# An antibody Fv against a helical face of a glycosyltransferase

An arginine near the end of a helix marked this site on the target, a glycosyltransferase or one domain of it. In the starting antibody Fv, loops from both the heavy chain (HC) and the light chain (LC) converged on that residue.

Target sequence: MAKLGIVLATYNEAGNLPVLVETLEELLASADFRVFVVDDNSPDGTSEVAKGLASRYGNISLITRPGKLGLGSALRDGMSAALADGCAYVLTMDADLSHAPQDVPRLLGL

Starting design: VH: EVQLQQSGAELVRPGALVKLSCKASGFTHTRGQIHWVKQRPEQGLELIGWILPYNDNIIYDPKFQDKASITADTSSNTAYLQLSSLTSEDTAVYYCARANLLQTAYWGQGTTLTVSS VL: DIKMTQSPSSMSASLGESVTITCKASRDITNFISWYQQKPWKSPKTLIYYTSRLADGVPSRFSGSGSGQDYSLTISSLESDDTATYYCLQGLVDPYTFGSGTKLELK

Here is the predicted structure of the unmutated complex.
Amino acid sequence: MAKLGIVLATYNEAGNLPVLVETLEELLASADFRVFVVDDNSPDGTSEVAKGLASRYGNISLITRPGKLGLGSALRDGMSAALADGCAYVLTMDADLSHAPQDVPRLLGL
Amino acid sequence: EVQLQQSGAELVRPGALVKLSCKASGFTHTRGQIHWVKQRPEQGLELIGWILPYNDNIIYDPKFQDKASITADTSSNTAYLQLSSLTSEDTAVYYCARANLLQTAYWGQGTTLTVSS
Amino acid sequence: DIKMTQSPSSMSASLGESVTITCKASRDITNFISWYQQKPWKSPKTLIYYTSRLADGVPSRFSGSGSGQDYSLTISSLESDDTATYYCLQGLVDPYTFGSGTKLELK
Repeated sequence: MAKLGIVLATYNEAGNLPVLVETLEELLASADFRVFVVDDNSPDGTSEVAKGLASRYGNISLITRPGKLGLGSALRDGMSAALADGCAYVLTMDADLSHAPQDVPRLLGL
Repeated sequence: EVQLQQSGAELVRPGALVKLSCKASGFTHTRGQIHWVKQRPEQGLELIGWILPYNDNIIYDPKFQDKASITADTSSNTAYLQLSSLTSEDTAVYYCARANLLQTAYWGQGTTLTVSS
Repeated sequence: DIKMTQSPSSMSASLGESVTITCKASRDITNFISWYQQKPWKSPKTLIYYTSRLADGVPSRFSGSGSGQDYSLTISSLESDDTATYYCLQGLVDPYTFGSGTKLELK
């Protein structure tokens, strides 16, 4: 299967990010995918949590930005990183669990 | 079933080198860290380090940086711990464990290493 | 590296009571903590991961809580089979570090 990039735009998501990432790792266990966390310098330690997750899984990249620069630009930065990494498909998701991660396999025809 | 099977007990002389193994089976993916943990007799648990076989990333506790070498062979789903320049301080049970953040860590049965003159 | 201060180092308690074991991290570990039980001559067994999530097959009388630097494991309705040594482990900052252990004995 072609490599999938999942872009997560984050601000103050230290609590939600571990749950979402772990759920994606389980649901996409057989897929070739990478998660791109774009964090706008969250004061709650989101970037540090993302670093811990990256150490644990190896398919997570962290992009830290100096501050809130808008959702659109966060998604563009994440998509650019995914394309540079050779991802053939890119999916964007909110890190606040407003999307149902259980739907990702179905959306990809898995 | 999920299983970590470790190699058998070792009795070795000081100054020797030993390579311990940990074979994983029954896991659905390889994106989990394999940890090596040391426990001296009547002592607590000490992390030696871990390897992530997915990308060969390795971290050592600095205490073990010059003592231990961790490798993995993904074709056989086996992780290895090599210990060099053995002394009596290396006499311990060595465990491997596979862990993710939000999942139960699975532990091997342990390998007893005895360093005796 | 992060120091994990686990207390008490040992304790005795009666059947049916509740006990609490604590681990204090030298810095905020953002809930990256797990708890293990080790019975004599056995491998450790995972009880709790990510502060409060119960491992499969672990009875609900085991619970974990905490945030920031301060975390605890509570065992309610103690049974004789709970005689073991308990360890915490922080998994946020490499190298991951264990607490020194708490030996629990039932009277």

Every structure and outcome here reflects a computed view of the interface, not a laboratory measurement. Residues are numbered sequentially along each chain, without an antibody numbering scheme, which makes the arginine target R56. Each step tested one mutation against the running best, initially the starting design.

## 1. LC V93N

LC V93N, in CDR-L3, made no appreciable difference to predicted complex formation. The valine had only grazed target E48, and the asparagine found no lasting partner. HC L102 also lost its packing against target E22, at no evident cost. The position seemed peripheral, and valine was retained.

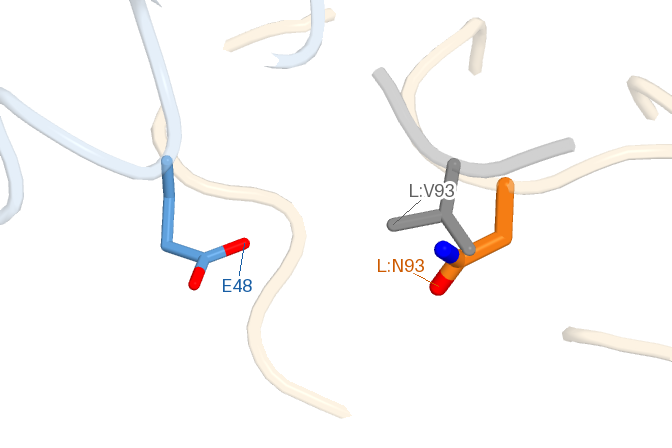
LC V93N beside target E48, with the old side chain in gray, the new one in orange and the target in blue. Only one of the repeated predictions is pictured each time, with dashes for its possible hydrogen bonds; the text follows the consensus of the predictions, so the two can differ.

## 2. HC Q33Y

As a variant of the running best, HC Q33Y was predicted to be a far weaker binder. This CDR-H1 glutamine had hydrogen-bonded to the backbone of target S55 and lain against target R56. With tyrosine, the complex could not be modelled reliably. A rigid ring probably could not fit where the slender amide reached the backbone, and glutamine stayed.

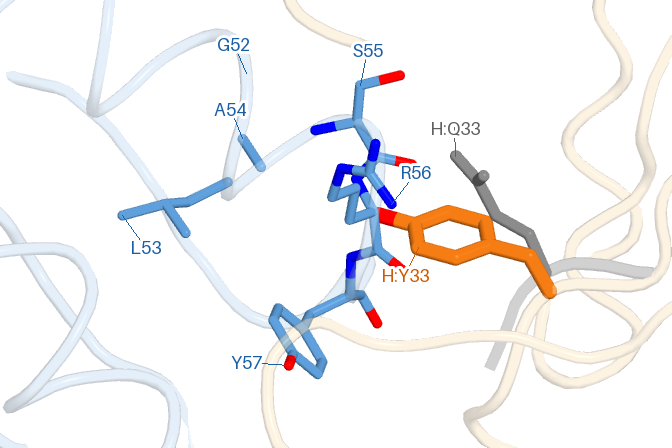
HC Q33Y laid onto the earlier design's pose, with target residues G52 through Y57.

## 3. HC R31L

When the binder took on HC R31L in CDR-H1, its predicted engagement was impaired. The arginine had formed a salt bridge with target E25, hydrogen-bonded to the backbone of target E25 and L28, and rested against target F33 and N59. The variant had no dependable placement. Leucine offers neither a charge nor side-chain hydrogen bonds, a likely reason for the loss, and it was discarded.

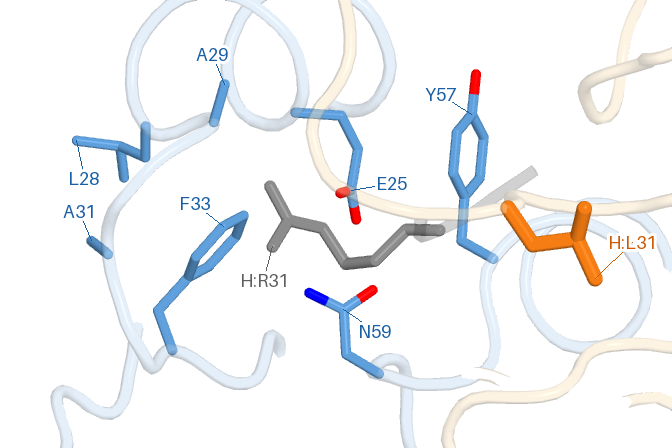
HC R31L laid onto the earlier design's pose, near target E25, L28, F33 and N59.

## 4. HC L52W

With HC L52W in CDR-H2, the target was expected to be held far more weakly. Leucine had made a nonpolar contact with target Y57, whereas tryptophan left the binding arrangement uncertain. The indole may have been too large for the space beside that tyrosine. Leucine was kept.

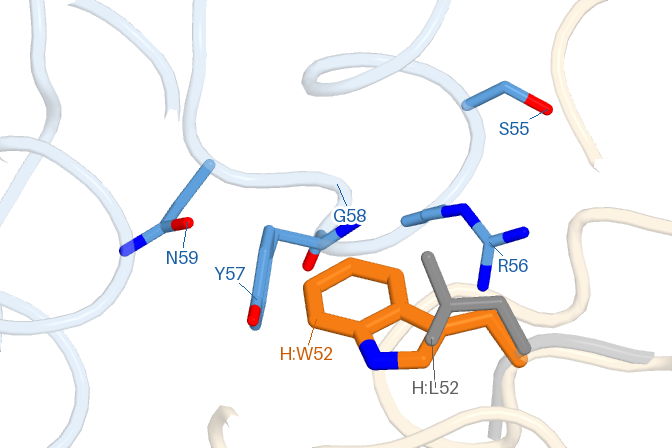
HC L52W laid onto the earlier design's pose, with target residues S55 through N59.

## 5. HC R31W

When HC R31W was applied, computed binding went down sharply. No trustworthy pose emerged to replace the arginine's network around target E25 and L28. Together with the leucine result, this suggested that hydrophobic bulk, aliphatic or aromatic, could not stand in for a long, charged hydrogen-bond donor. Arginine remained.

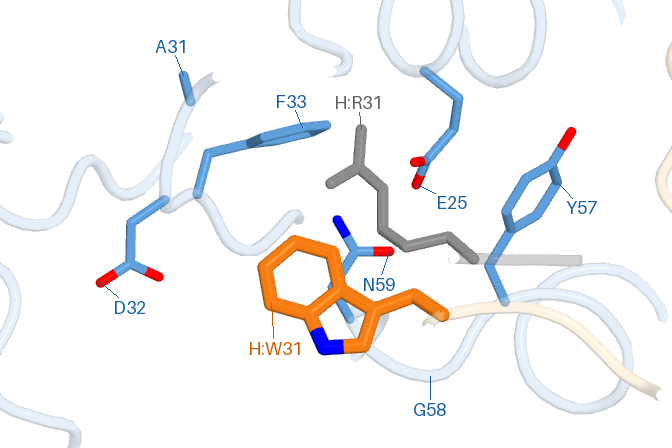
HC R31W among target residues including E25, F33, Y57 and N59.

## 6. HC L102F

Engineering HC L102F into CDR-H3 left the binder an essentially unchanged partner in the prediction. Leucine had packed against target P18 and E22. Phenylalanine kept the proline contact, reached target L53 and hydrogen-bonded through its backbone to target R56. One set of contacts apparently balanced the other, and the mutation was not carried forward.

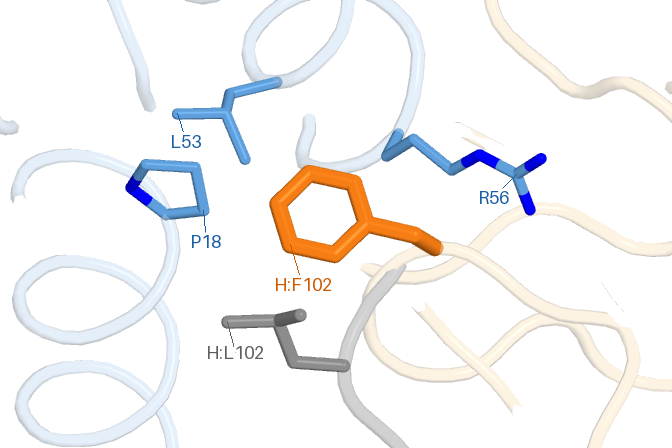
HC L102F with target P18, L53 and R56, the old binder laid onto the new pose.

## 7. LC Y96K

The predicted consequence of LC Y96K, in CDR-L3, was a large loss of binding. Tyrosine had only brushed target S55 and R56, and the lysine variant could not be placed with confidence. Such light contacts did not explain the drop. The ring may have supported neighboring loops, or lysine may have repelled target R56. Tyrosine stayed.

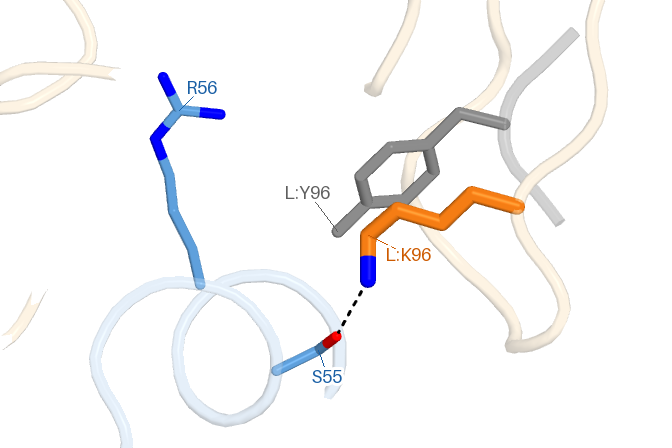
LC Y96K beside target S55 and R56.

## 8. HC G32W

Compared with the running best, HC G32W was modelled as a weaker binder. The CDR-H1 glycine had made marginal contact with target R56, and the variant gave no well-defined complex. Lying between the hydrogen-bonding HC R31 and Q33, a tryptophan could have crowded the interface or reshaped the loop. It was set aside.

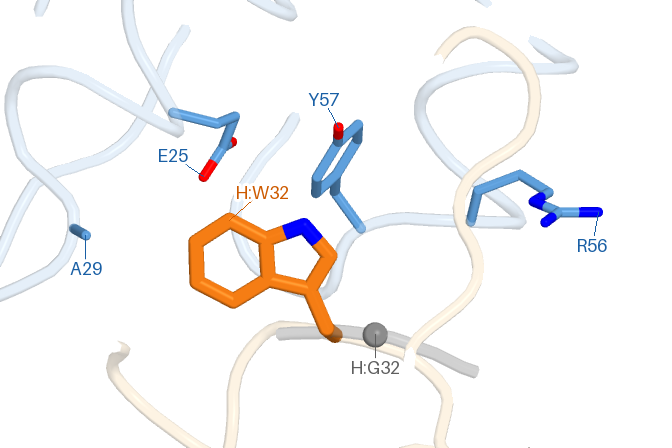
HC G32W with target E25, A29, R56 and Y57.

## 9. LC R53F

When the binder took on LC R53F in CDR-L2, its predicted engagement was preserved. Both side chains merely skimmed target V19. Elsewhere, HC T28 gained a hydrogen bond to target E26, while HC L101 and L102 gained packing against target P18 and V19, respectively. These additions brought no clear benefit, and the starting design remained the running best.

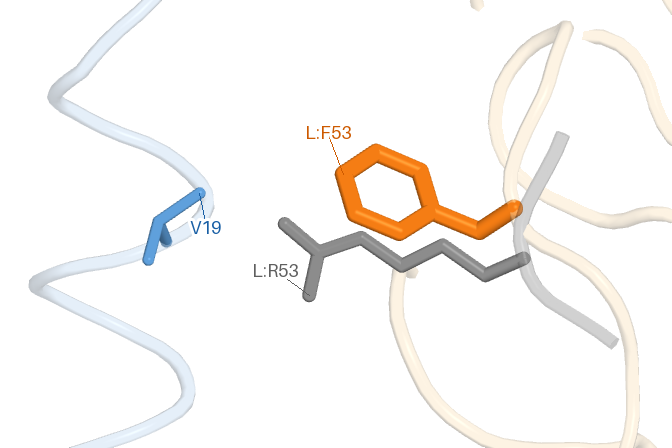
LC R53F beside target V19.

## 10. HC Q103E

With HC Q103E in CDR-H3, the target was expected to be held more tightly. Glutamine had hydrogen-bonded to target E26, whereas glutamate put a negative charge near that same acid, normally an unfavorable arrangement. Meanwhile, packing against target Y57 passed from HC N100 to HC L101. The loop may have settled differently, but the contacts did not explain the gain. This variant became the running best.

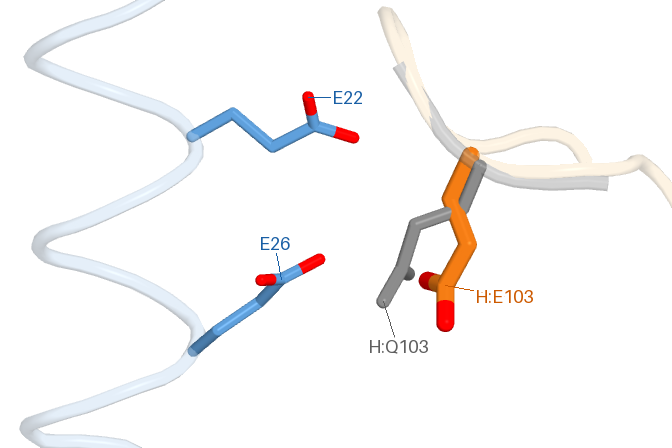
HC Q103E with target E22 and E26.

## 11. HC L102Y

When HC L102Y was applied, predicted binding fell steeply. Leucine had lain against target P18 and E22, and tyrosine yielded no credible pose. Since phenylalanine had been tolerated, ring size alone was an unlikely cause. The added hydroxyl may have been hard to accommodate, although the neighboring HC E103 was also new since that comparison. Leucine was retained.

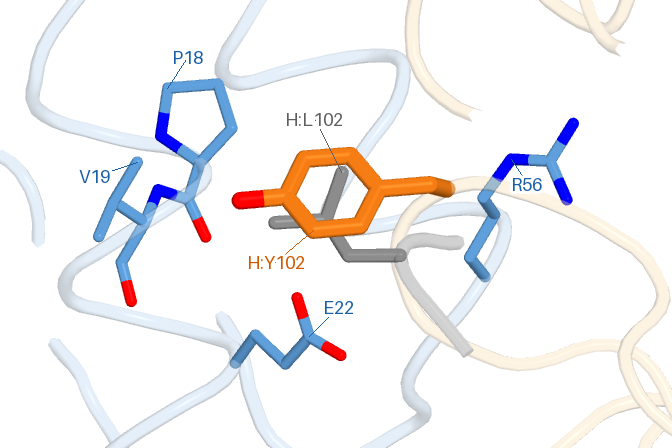
HC L102Y with target P18, V19, E22 and R56.

## 12. LC T30Y

Engineering LC T30Y into CDR-L1 gave the target a tighter predicted partner. Threonine had packed against target V49 alone, while tyrosine spread across target G45, E48 and V49. Glycine has no side chain, which plausibly left room for a broad ring to lie close.

The HC contacts shifted too. HC R31 gained a hydrogen bond to the backbone of target A31, HC L102 reached target V19, and HC E103 approached the like-charged target E22. HC Q33 lost its bond to the backbone of target S55, and HC Y54 left target G58 and N59. The mutation joined HC Q103E in the running best.

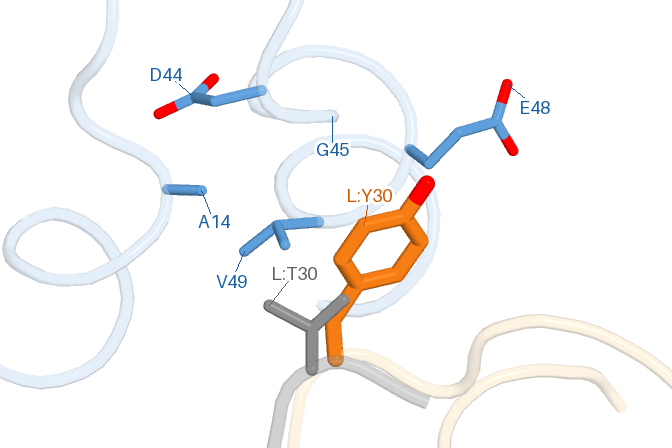
LC T30Y with target A14, D44, G45, E48 and V49.

## 13. LC Y30S

For LC Y30S, the computed consequence was a large loss of binding. Serine scarcely reached target E48 and V49, giving up the ring's packing. Among other shifts, HC R31 exchanged hydrogen bonds to the backbone of target A29 and A31 for packing against target Y57 and N59. Serine, threonine and tyrosine all carry a hydroxyl, so the surface they covered probably distinguished them. Tyrosine stayed.

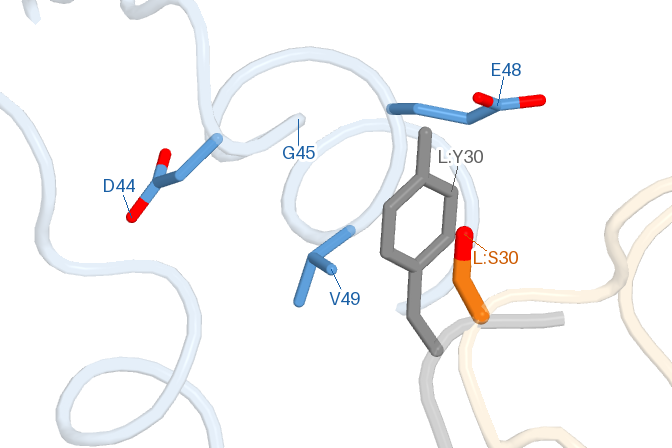
LC Y30S with target D44, G45, E48 and V49.

## 14. LC F32M

As a variant of the running best, LC F32M was predicted to be a weaker binder. This CDR-L1 phenylalanine had spanned target P18, V49 and L53, a nonpolar patch shared between two helices. Methionine kept target P18 and L53 but lost V49. A flexible chain seemed to cover the patch less well than a flat ring, and phenylalanine was kept.

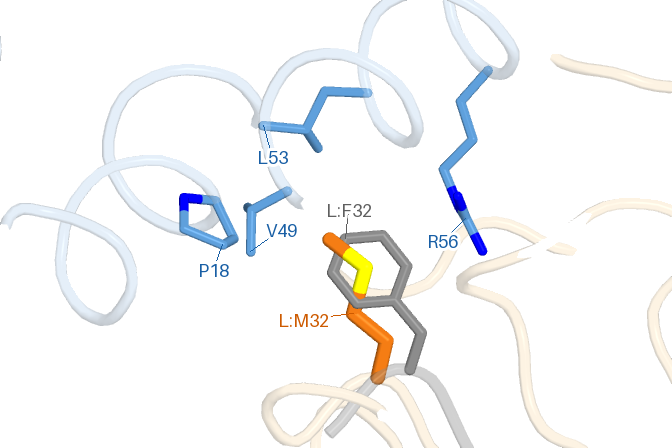
LC F32M with target P18, V49, L53 and R56.

## 15. HC Y54T

When the binder took on HC Y54T in CDR-H2, its modelled engagement was impaired. Neither residue held a steady target contact in this comparison, so the effect may have been indirect. HC Q33 gained hydrogen bonds to target S55, and HC R31 switched a bond from the backbone of target A31 to that of L28. However, HC L52 lost its packing against target Y57, as did HC L101 against target R56. The mutation was dropped.

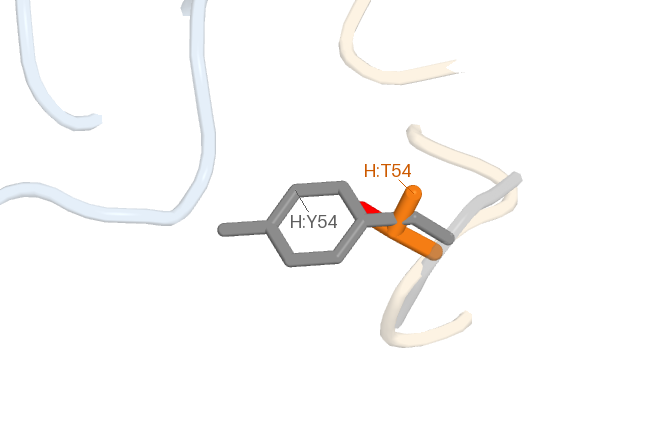
HC Y54T, the old binder laid onto the new pose, with no target residue near enough to draw.

## 16. HC L101G

With HC L101G in CDR-H3, the target was expected to be held more tightly. Leucine had packed against target R56, whereas glycine hydrogen-bonded to it through the backbone. Removing the side chain may have let the main chain approach the arginine.

HC Q33 also gained packing against target R56 and recovered its bond to the backbone of target S55. HC R31 traded a bond to the backbone of target A31 for one to L28 and lost packing against target E25, while HC L102 left target V19. The mutation was carried forward.

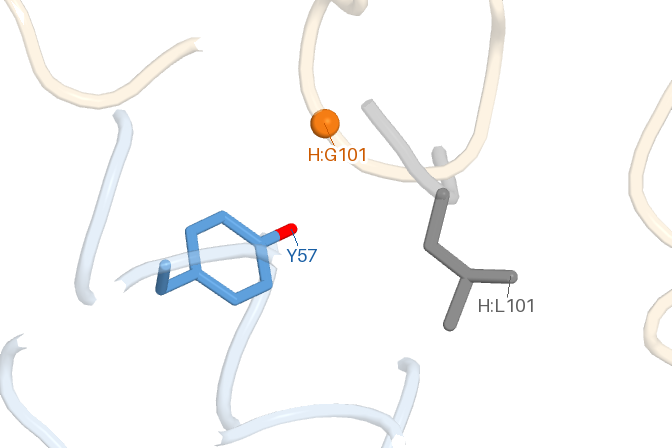
HC L101G with target Y57, the old binder laid onto the new pose.

## The resulting design

The best design overall combined HC Q103E, LC T30Y and HC L101G. It was predicted to bind far better than the starting Fv, and its interface was modelled with confidence.

Final design: VH: EVQLQQSGAELVRPGALVKLSCKASGFTHTRGQIHWVKQRPEQGLELIGWILPYNDNIIYDPKFQDKASITADTSSNTAYLQLSSLTSEDTAVYYCARANGLETAYWGQGTTLTVSS VL: DIKMTQSPSSMSASLGESVTITCKASRDIYNFISWYQQKPWKSPKTLIYYTSRLADGVPSRFSGSGSGQDYSLTISSLESDDTATYYCLQGLVDPYTFGSGTKLELK

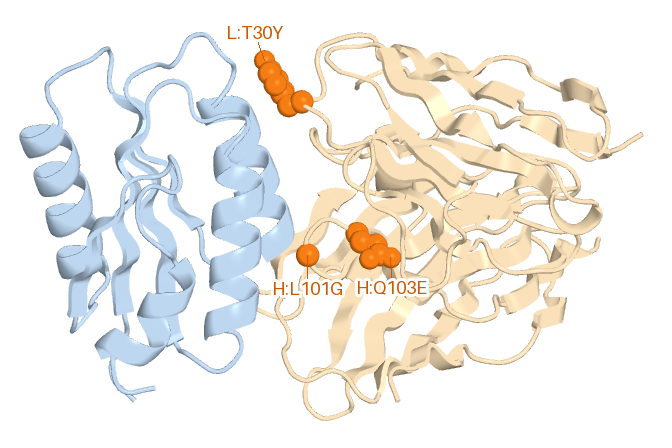
The whole final complex, with the target in pale blue, the binder in pale orange and the side chains that differ from the start as orange spheres.

## What this target wants from a binder

The predictions favored close hydrogen bonding around target R56. The backbones of HC G101 and LC G91 bonded to it, while HC Q33 lay against it and bonded to the backbone of target S55. Near target E25, they favored arginine at HC 31, which supplied both a salt bridge and bonds to the target backbone.

The surface formed by target P18, G45, V49 and L53 suited aromatic rings, with tyrosine at LC 30 and phenylalanine at LC 32. Leucine suited HC 52 beside target Y57, and HC 102 accepted leucine or phenylalanine. Glutamate at HC 103 and tyrosines at HC 54 and LC 96 were also preferred, for less evident reasons. Salt bridges joined LC R27 to target E48 and LC R53 to target E22 in the final model, although LC R27 was never varied and LC R53 had earlier been replaceable.

The predictions argued against large rings at HC 31, 32, 33 and 52, leucine at HC 31, tyrosine at HC 102 and lysine at LC 96. They also disfavored replacing the rings at LC 30, LC 32 or HC 54 with smaller side chains.